Engineer: This site on a bacterial SnoaL-like domain-containing protein mixes greasy side chains with charged groups and exposed backbone. How does a minibinder cover the former while giving the latter polar partners?

Target: MTIRQGLALAGAAIVAGSVWVSAQSGAAKTFTAQDFVDIQQLYAKYNWSLDSGDADAYASTFTPDGVFNNNVGRDAIVKFANTFHAGLGAHVRHWNTNLMITPTAEGAAGQVYLVLVDFANKPPTIATSASYTDELVKTPQGWRFKKRQTKGDAAPVAPPKN

Starting binder: SEAARLMKQAKALYKKARKLAKKKGNKDMIDFLDQKYDAMMNGKLKDFYQDMGVGMPDAPPGEVTAEQLKVVRKQFKRNLDDLKK

Backbone model:
Amino acid sequence: MTIRQGLALAGAAIVAGSVWVSAQSGAAKTFTAQDFVDIQQLYAKYNWSLDSGDADAYASTFTPDGVFNNNVGRDAIVKFANTFHAGLGAHVRHWNTNLMITPTAEGAAGQVYLVLVDFANKPPTIATSASYTDELVKTPQGWRFKKRQTKGDAAPVAPPKN
Amino acid sequence: SEAARLMKQAKALYKKARKLAKKKGNKDMIDFLDQKYDAMMNGKLKDFYQDMGVGMPDAPPGEVTAEQLKVVRKQFKRNLDDLKK
């Protein structure tokens, strides 16, 4: 292959790469800063609705076929929210920290720490800690949880050795 | 044993809370209390609390520990106290 043929192939590769990136961006929804902000609001809506006992608002943070742990679909998620609030949730707040959102082909993946704080105690106490692993999709009505799974107090990922 | 005493106390608090919840027509509290009681009796408290999105001290499969029973007893007492308000 001559230098001129090599440059032409490199030029064609650049053009093909540009088309590939443009086609991929056009076919796959580009993840934007606004998407990140809207997902943060979704996480807040989840916590506020569950803590306040608004089961319908809580279930609306999921897709209609959404899954929270072993609760599958809207009716199960509404029932979970009502029983949780009656039994545990009237005295607690869900505090999230260290949210990580990663774009995916289907929408986004989320990871977040949970600190469940019990405000019936004086001073308030940590009732539990956990993490969530989340699958998120963008619907015509906005971002929703497709799946959320609770992981109990597993050891955190070791910090980078650096 | 400590676990046997805690179990007896937790059962007593469950029964009191359930009776009051039934008197008040609080179906969601009845459902919660019954699910937690069943989990306690079958050694499934870790699974129950994880499904509720909260943590629970570990136990060998099918067992309930004194540490778990301390948590459950305290929560049954709080359920009863909330129902009295």

Analyst: The substitutions offer clues, each step being compared with the reference, the best design so far. All structures and outcomes are computed, with none confirmed by experiment.

Engineer: Take D28N and G55P. Binder Asp28 rests on target Asn82, and loop residue Gly55 hydrogen-bonds through its backbone to target Thr128. Should I worry about binding?

Analyst: No, it is predicted to improve, and this becomes the reference. Asn28 keeps its contact. Pro55 keeps the hydrogen bond and adds packing against target Ala130, Thr150 and Gly152, although binder Asp51 loses its backbone bond to target Asn69. The ring plausibly fills space and stiffens the loop, but neither substitution is isolated.

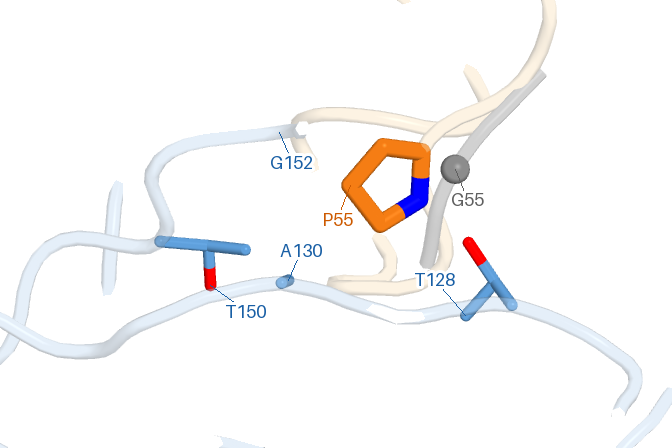
G55P near target Thr128, Ala130, Thr150 and Gly152, with the old side chain gray, the new orange and target residues blue. Throughout, dashed lines are the polar contacts of just the one model drawn; the description keeps to bonds found in a majority of the models.

Engineer: Do M29N and D31K help? Binder Met29 lies against target Ala86, while Asp31 grazes target Lys79 and Thr83.

Analyst: No, predicted binding is much worse. Asn29 still meets target Ala86, and Lys31 reaches target Thr83. An amide may cover alanine poorly, and the new lysine may repel target Lys79.

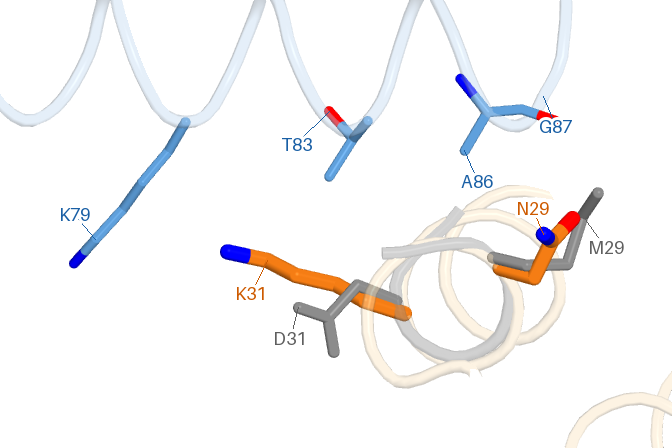
M29N and D31K beside target Lys79, Thr83, Ala86 and Gly87.

Engineer: Are D31H and F32L favourable? Binder Asp31 is peripheral, and Phe32 covers target Thr83, Gly87 and Leu88.

Analyst: Unfavourable, by prediction. His31 settles against target Lys79 and Thr83, but Leu32 retains only Thr83, and binder Asn79 loses its bond to the target's Gly87 backbone. Leucine probably cannot match the ring's reach.

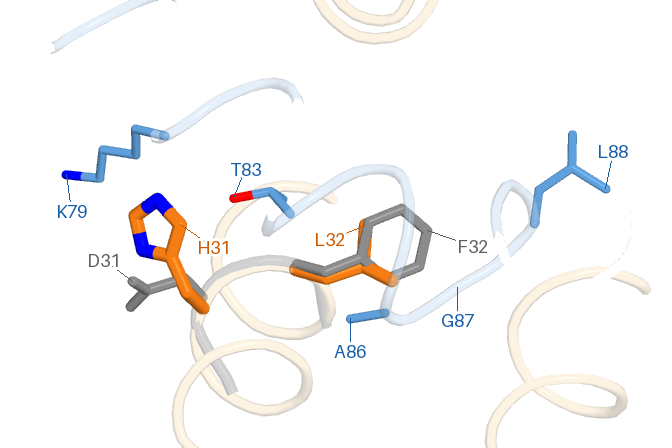
F32L and D31H near target Lys79, Thr83, Gly87 and Leu88.

Engineer: Should Q50E, M52I and P57T raise affinity? Binder Gln50 hydrogen-bonds to target Asn69 and Thr150, Met52 touches target Phe80 and Phe84, and Pro57 has no steady partner.

Analyst: Yes, an increase is expected, and all three enter the reference. Glu50 keeps only the Asn69 bond, Ile52 holds both phenylalanines, and Thr57 brushes target Ala154. Binder Asp51 gains backbone-mediated bonds to target Asn69 and Asn70, and binder Phe32 reaches target Phe84. The segment may sit better, though the credit cannot be divided.

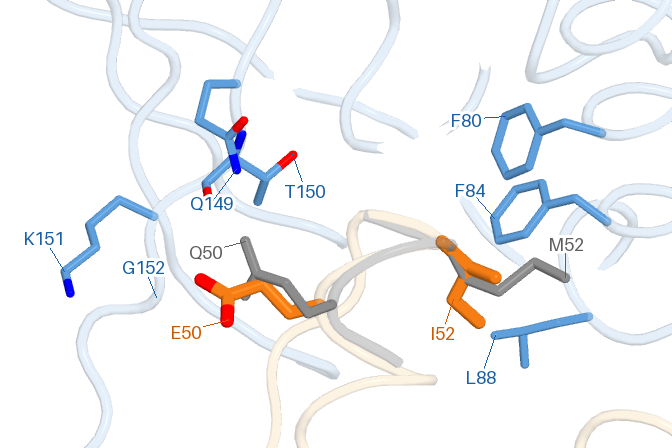
M52I and Q50E near target Phe80, Phe84, Leu88 and Thr150.

Engineer: Could G53A and R78Y do damage? Binder Gly53 skims target Phe68, Asn69, Leu114 and Thr150. Arg78 packs against target His91, salt-bridges Asp118 and hydrogen-bonds to Asn121.

Analyst: Yes, predicted binding falls sharply, and the binder shifts. Ala53 has no steady contact. Tyr78 lies against target His91 and Ala120 without either polar link, so the missing charge is a likely cost.

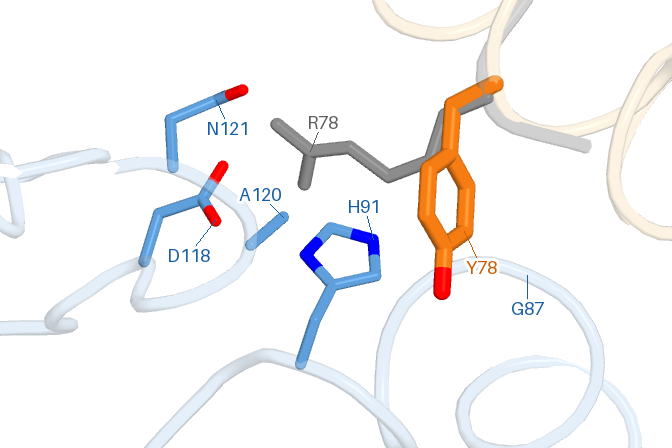
R78Y among target His91, Asp118, Ala120 and Asn121.

Engineer: Is binding better with N28T, F32L and Q75W? Binder Asn28 touches target Asn82 and Thr83, Phe32 spans that same target helix, and Gln75 meets target Leu88.

Analyst: No, it is predicted to be far worse. No reliable binding arrangement emerges, so contacts cannot explain it. F32L recurs, but any of the three could be responsible.

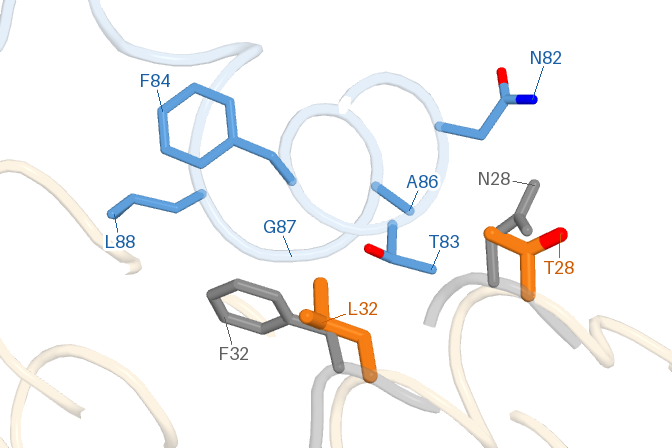
F32L and N28T laid onto the earlier pose, near target Asn82, Thr83, Phe84 and Leu88.

Engineer: How do N26R, I52Q and K74L fare? Binder Asn26 and Lys74 just brush target Ala86 and Asn121 respectively, while Ile52 sits against the target's phenylalanine pair.

Analyst: Very unfavourably, in the prediction. Arg26 and Leu74 find no steady partners. Gln52 touches target Phe80, Phe84 and Leu88, but burying an amide among hydrocarbons probably sacrifices hydration for little return.

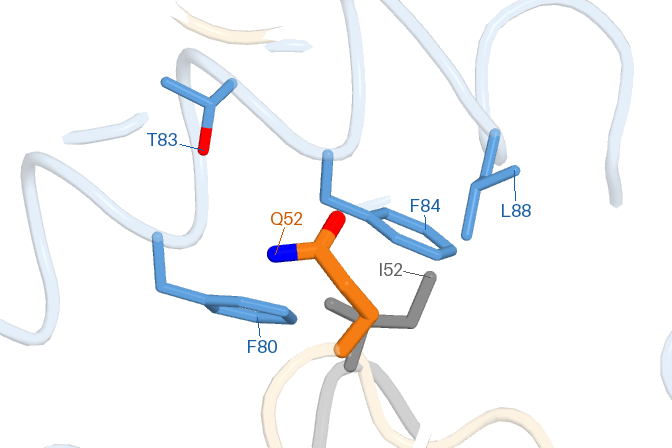
I52Q beside target Phe80, Thr83, Phe84 and Leu88.

Engineer: Would you expect higher affinity from F32V, D58P and R78H? Binder Phe32 covers target Thr83, Phe84, Gly87 and Leu88, Asp58 grazes target Val157, and Arg78 pairs with target Asp118.

Analyst: No, a large decrease is expected, with a shifted pose. Val32 reaches only target Thr83 and Ala86, Pro58 has no steady contact, and His78 touches target His91 and Ala120 without the salt bridge. Lost coverage and lost charge may both contribute.

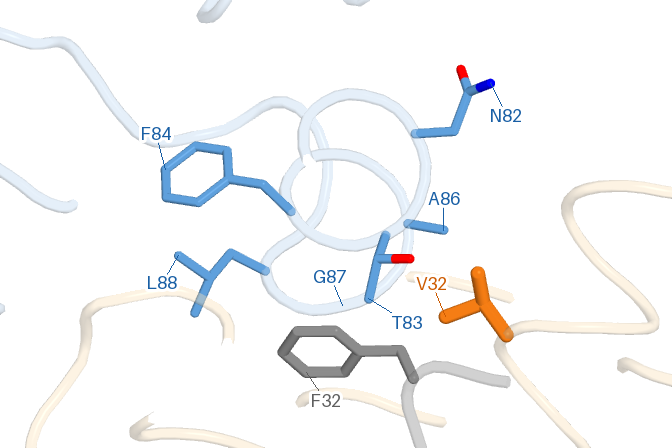
F32V near target Thr83, Phe84, Ala86, Gly87 and Leu88.

Engineer: Are N28L and I52T a risk? Binder Asn28 adjoins target Asn82 and Thr83, and Ile52 contacts target Phe80 and Phe84.

Analyst: Yes, predicted binding drops steeply, and the binder's placement is uncertain. My inference is a double mismatch, with leucine facing polar residues and a small hydroxyl-bearing side chain facing aromatic rings.

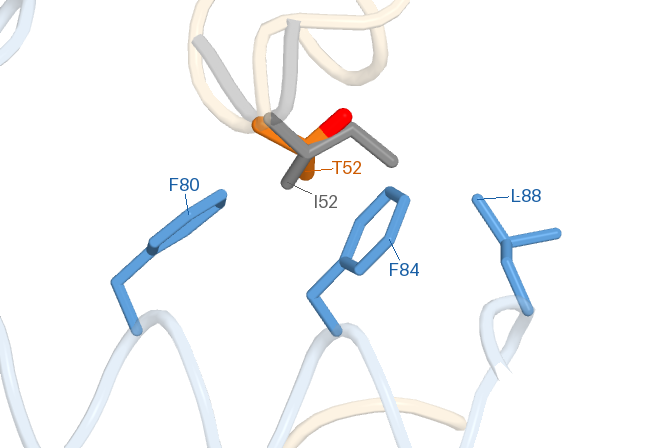
I52T near target Phe80, Phe84 and Leu88.

Engineer: Do V54P, D58E and D82Y strengthen binding? Binder Val54 nestles against target Phe84, Leu116 and Thr128, Asp58 skims target Val157, and Asp82 hydrogen-bonds to target His91.

Analyst: No, the prediction is far worse, with no dependable pose to inspect. Proline could distort the loop, or tyrosine could disrupt the histidine bond.

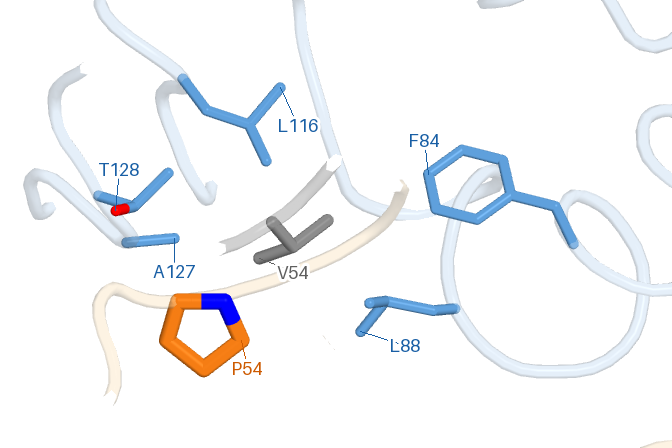
V54P laid onto the earlier pose, near target Phe84, Leu88, Leu116 and Thr128.

Engineer: Favourable or unfavourable: M29L and G53Y? Binder Met29 covers target Ala86 and Gly87, and Gly53 lightly touches the target around Asn69 and Leu114.

Analyst: Strongly unfavourable, as modelled. Leu29 keeps only Ala86, and Tyr53 lands on target Ala127 and Thr128. The binder moves, and its Glu50 and Asp51 lose their backbone bonds to target Asn69. The original arrangement may leave no room for a side chain at 53.

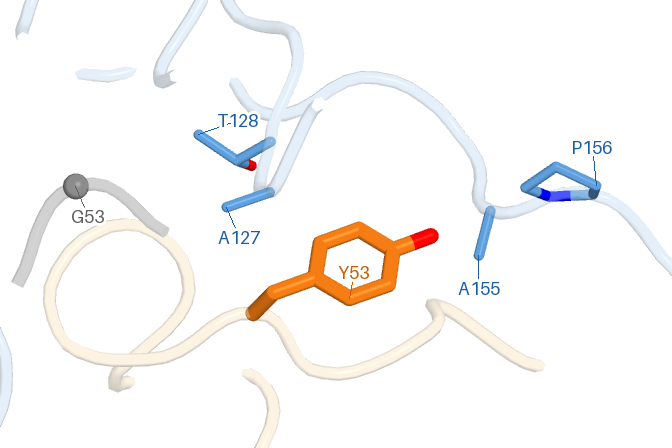
G53Y near target Ala127, Thr128, Ala155 and Pro156, with the old binder laid onto the new pose.

Engineer: Should affinity rise with Q9E, Q35M and I52F? Binder Gln9 and Gln35 have no steady target contacts, and Ile52 meets target Phe80 and Phe84.

Analyst: No, a decrease is expected. Glu9 stays out of contact, and Met35 grazes target Thr83. Phe52 adds Thr83 to its partners, but binder Phe32 loses target Phe84. The larger ring may crowd this patch.

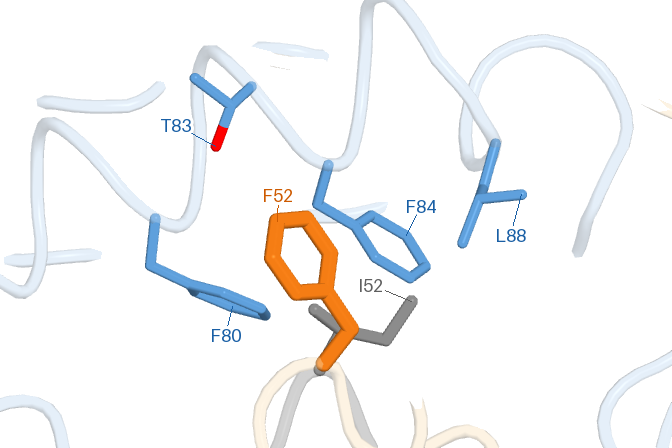
I52F beside target Phe80, Thr83, Phe84 and Leu88.

Engineer: Might N26Q and P55D hurt? Binder Asn26 skims target Ala86, and Pro55 lies against target Thr128, Ala130, Thr150 and Gly152.

Analyst: Yes, predicted binding worsens greatly. Gln26 has no steady partner. Asp55 keeps the backbone bond to target Thr128 but packs only against Gly152, suggesting that proline's ring contributes beyond that bond.

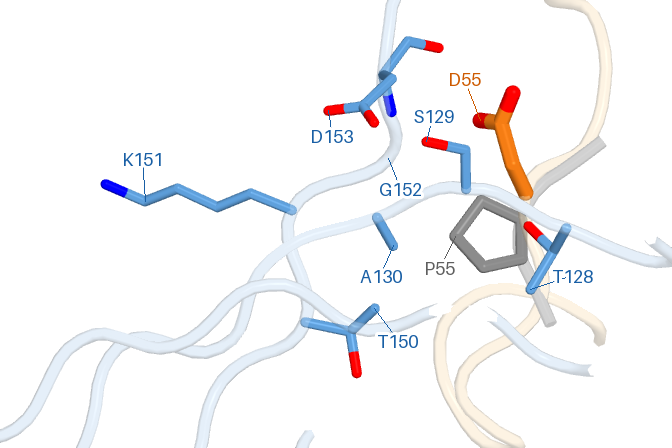
P55D near target Thr128, Ala130, Thr150 and Gly152.

Engineer: Do A4E and K36L improve binding? Neither binder Ala4 nor Lys36 steadily touches the target.

Analyst: Yes, predicted binding goes up, and both join the reference. Neither new residue makes steady contact. Binder Gln75 gains a bond to the target's Gly87 backbone, while binder Phe32 loses target Phe84. These contacts do not clearly explain the gain.

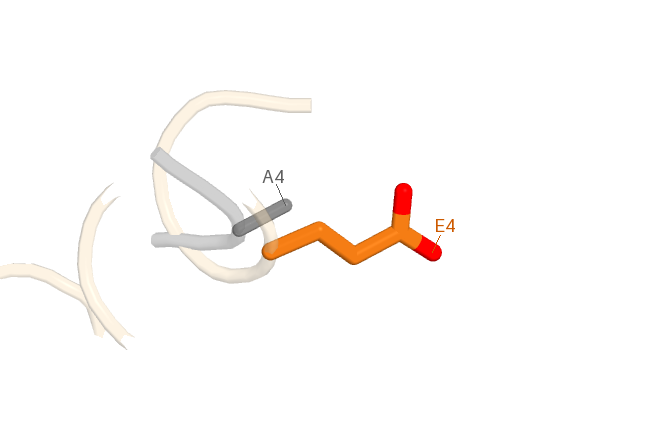
A4E, with no target residue close enough to draw.

Engineer: What is the verdict on V54T, R78L and D82A? Binder Val54 touches target Phe84, Leu88, Leu116 and Thr128, while Arg78 and Asp82 engage target His91 and its neighbours.

Analyst: Very unfavourable, by prediction. Thr54 retains only Phe84 and Leu116, Leu78 merely brushes its old partners, and Ala82 loses contact. Weaker packing and lost polar bonds probably compound.

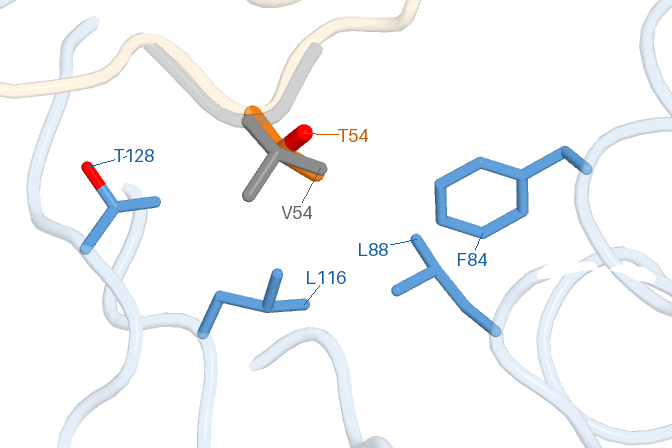
V54T near target Phe84, Leu88, Leu116 and Thr128.

Engineer: Is an affinity gain expected from G53S and R78L? Binder Gly53 skims the target near Asn69 and Thr128, and Arg78 salt-bridges target Asp118.

Analyst: No, a large loss is expected, and no trustworthy pose emerges. Crowding at 53 and lost charge at 78 would fit the earlier variants, though neither is isolated.

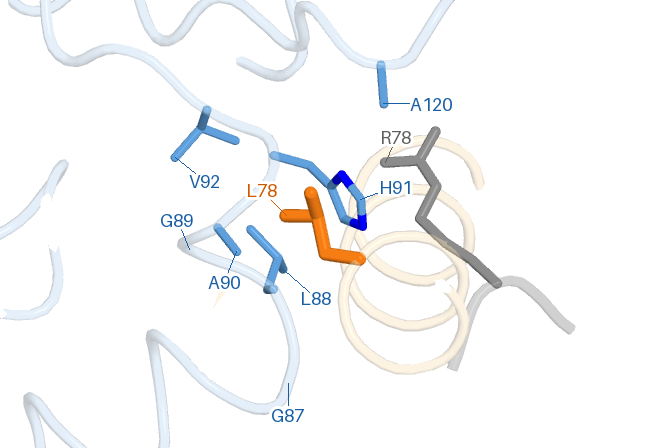
R78L laid onto the earlier pose, near target Gly87, His91 and Ala120.

Engineer: Which design is best overall, and what does this target want?

Analyst: The best carries A4E, D28N, K36L, Q50E, M52I, G55P and P57T. It has a confidently modelled interface and is predicted to bind far better than the start.

Final binder: SEAERLMKQAKALYKKARKLAKKKGNKNMIDFLDQLYDAMMNGKLKDFYEDIGVPMTDAPPGEVTAEQLKVVRKQFKRNLDDLKK

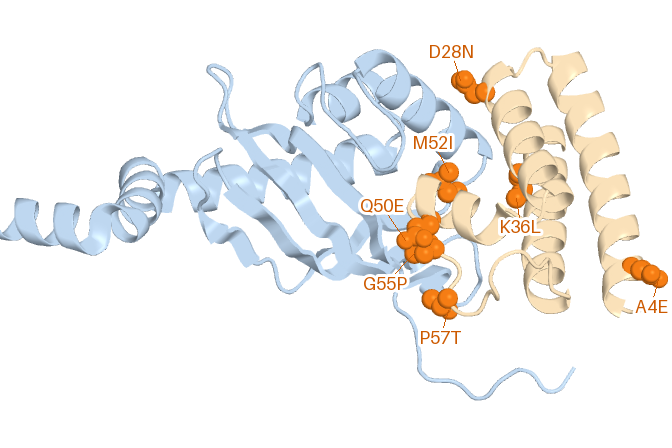
The final complex, with the target pale blue, the binder pale orange and side chains changed from the start as orange spheres.

Analyst: With the caveat that substitutions always come in groups, the predictions favor fitted nonpolar contacts. Binder Met29 and aromatic Phe32 cover the target around Ala86, Gly87 and Leu88, and medium-sized Ile52 meets target Phe80 and Phe84. In the binder's loop, Gly53 stays tiny, Val54 reaches target Leu116, and Pro55 lies on the target's strands.

They also favor polar anchors: binder Glu50 and Asp51 at target Asn69 and Asn70, Gln75 and Asn79 at the target's Gly87 backbone, positive Arg78 at target Asp118, and Asp82 at target His91. They argue against shrinking binder position 32, making 52 polar or bulky, adding a side chain at 53, putting charge at 55, or giving up the arginine at 78.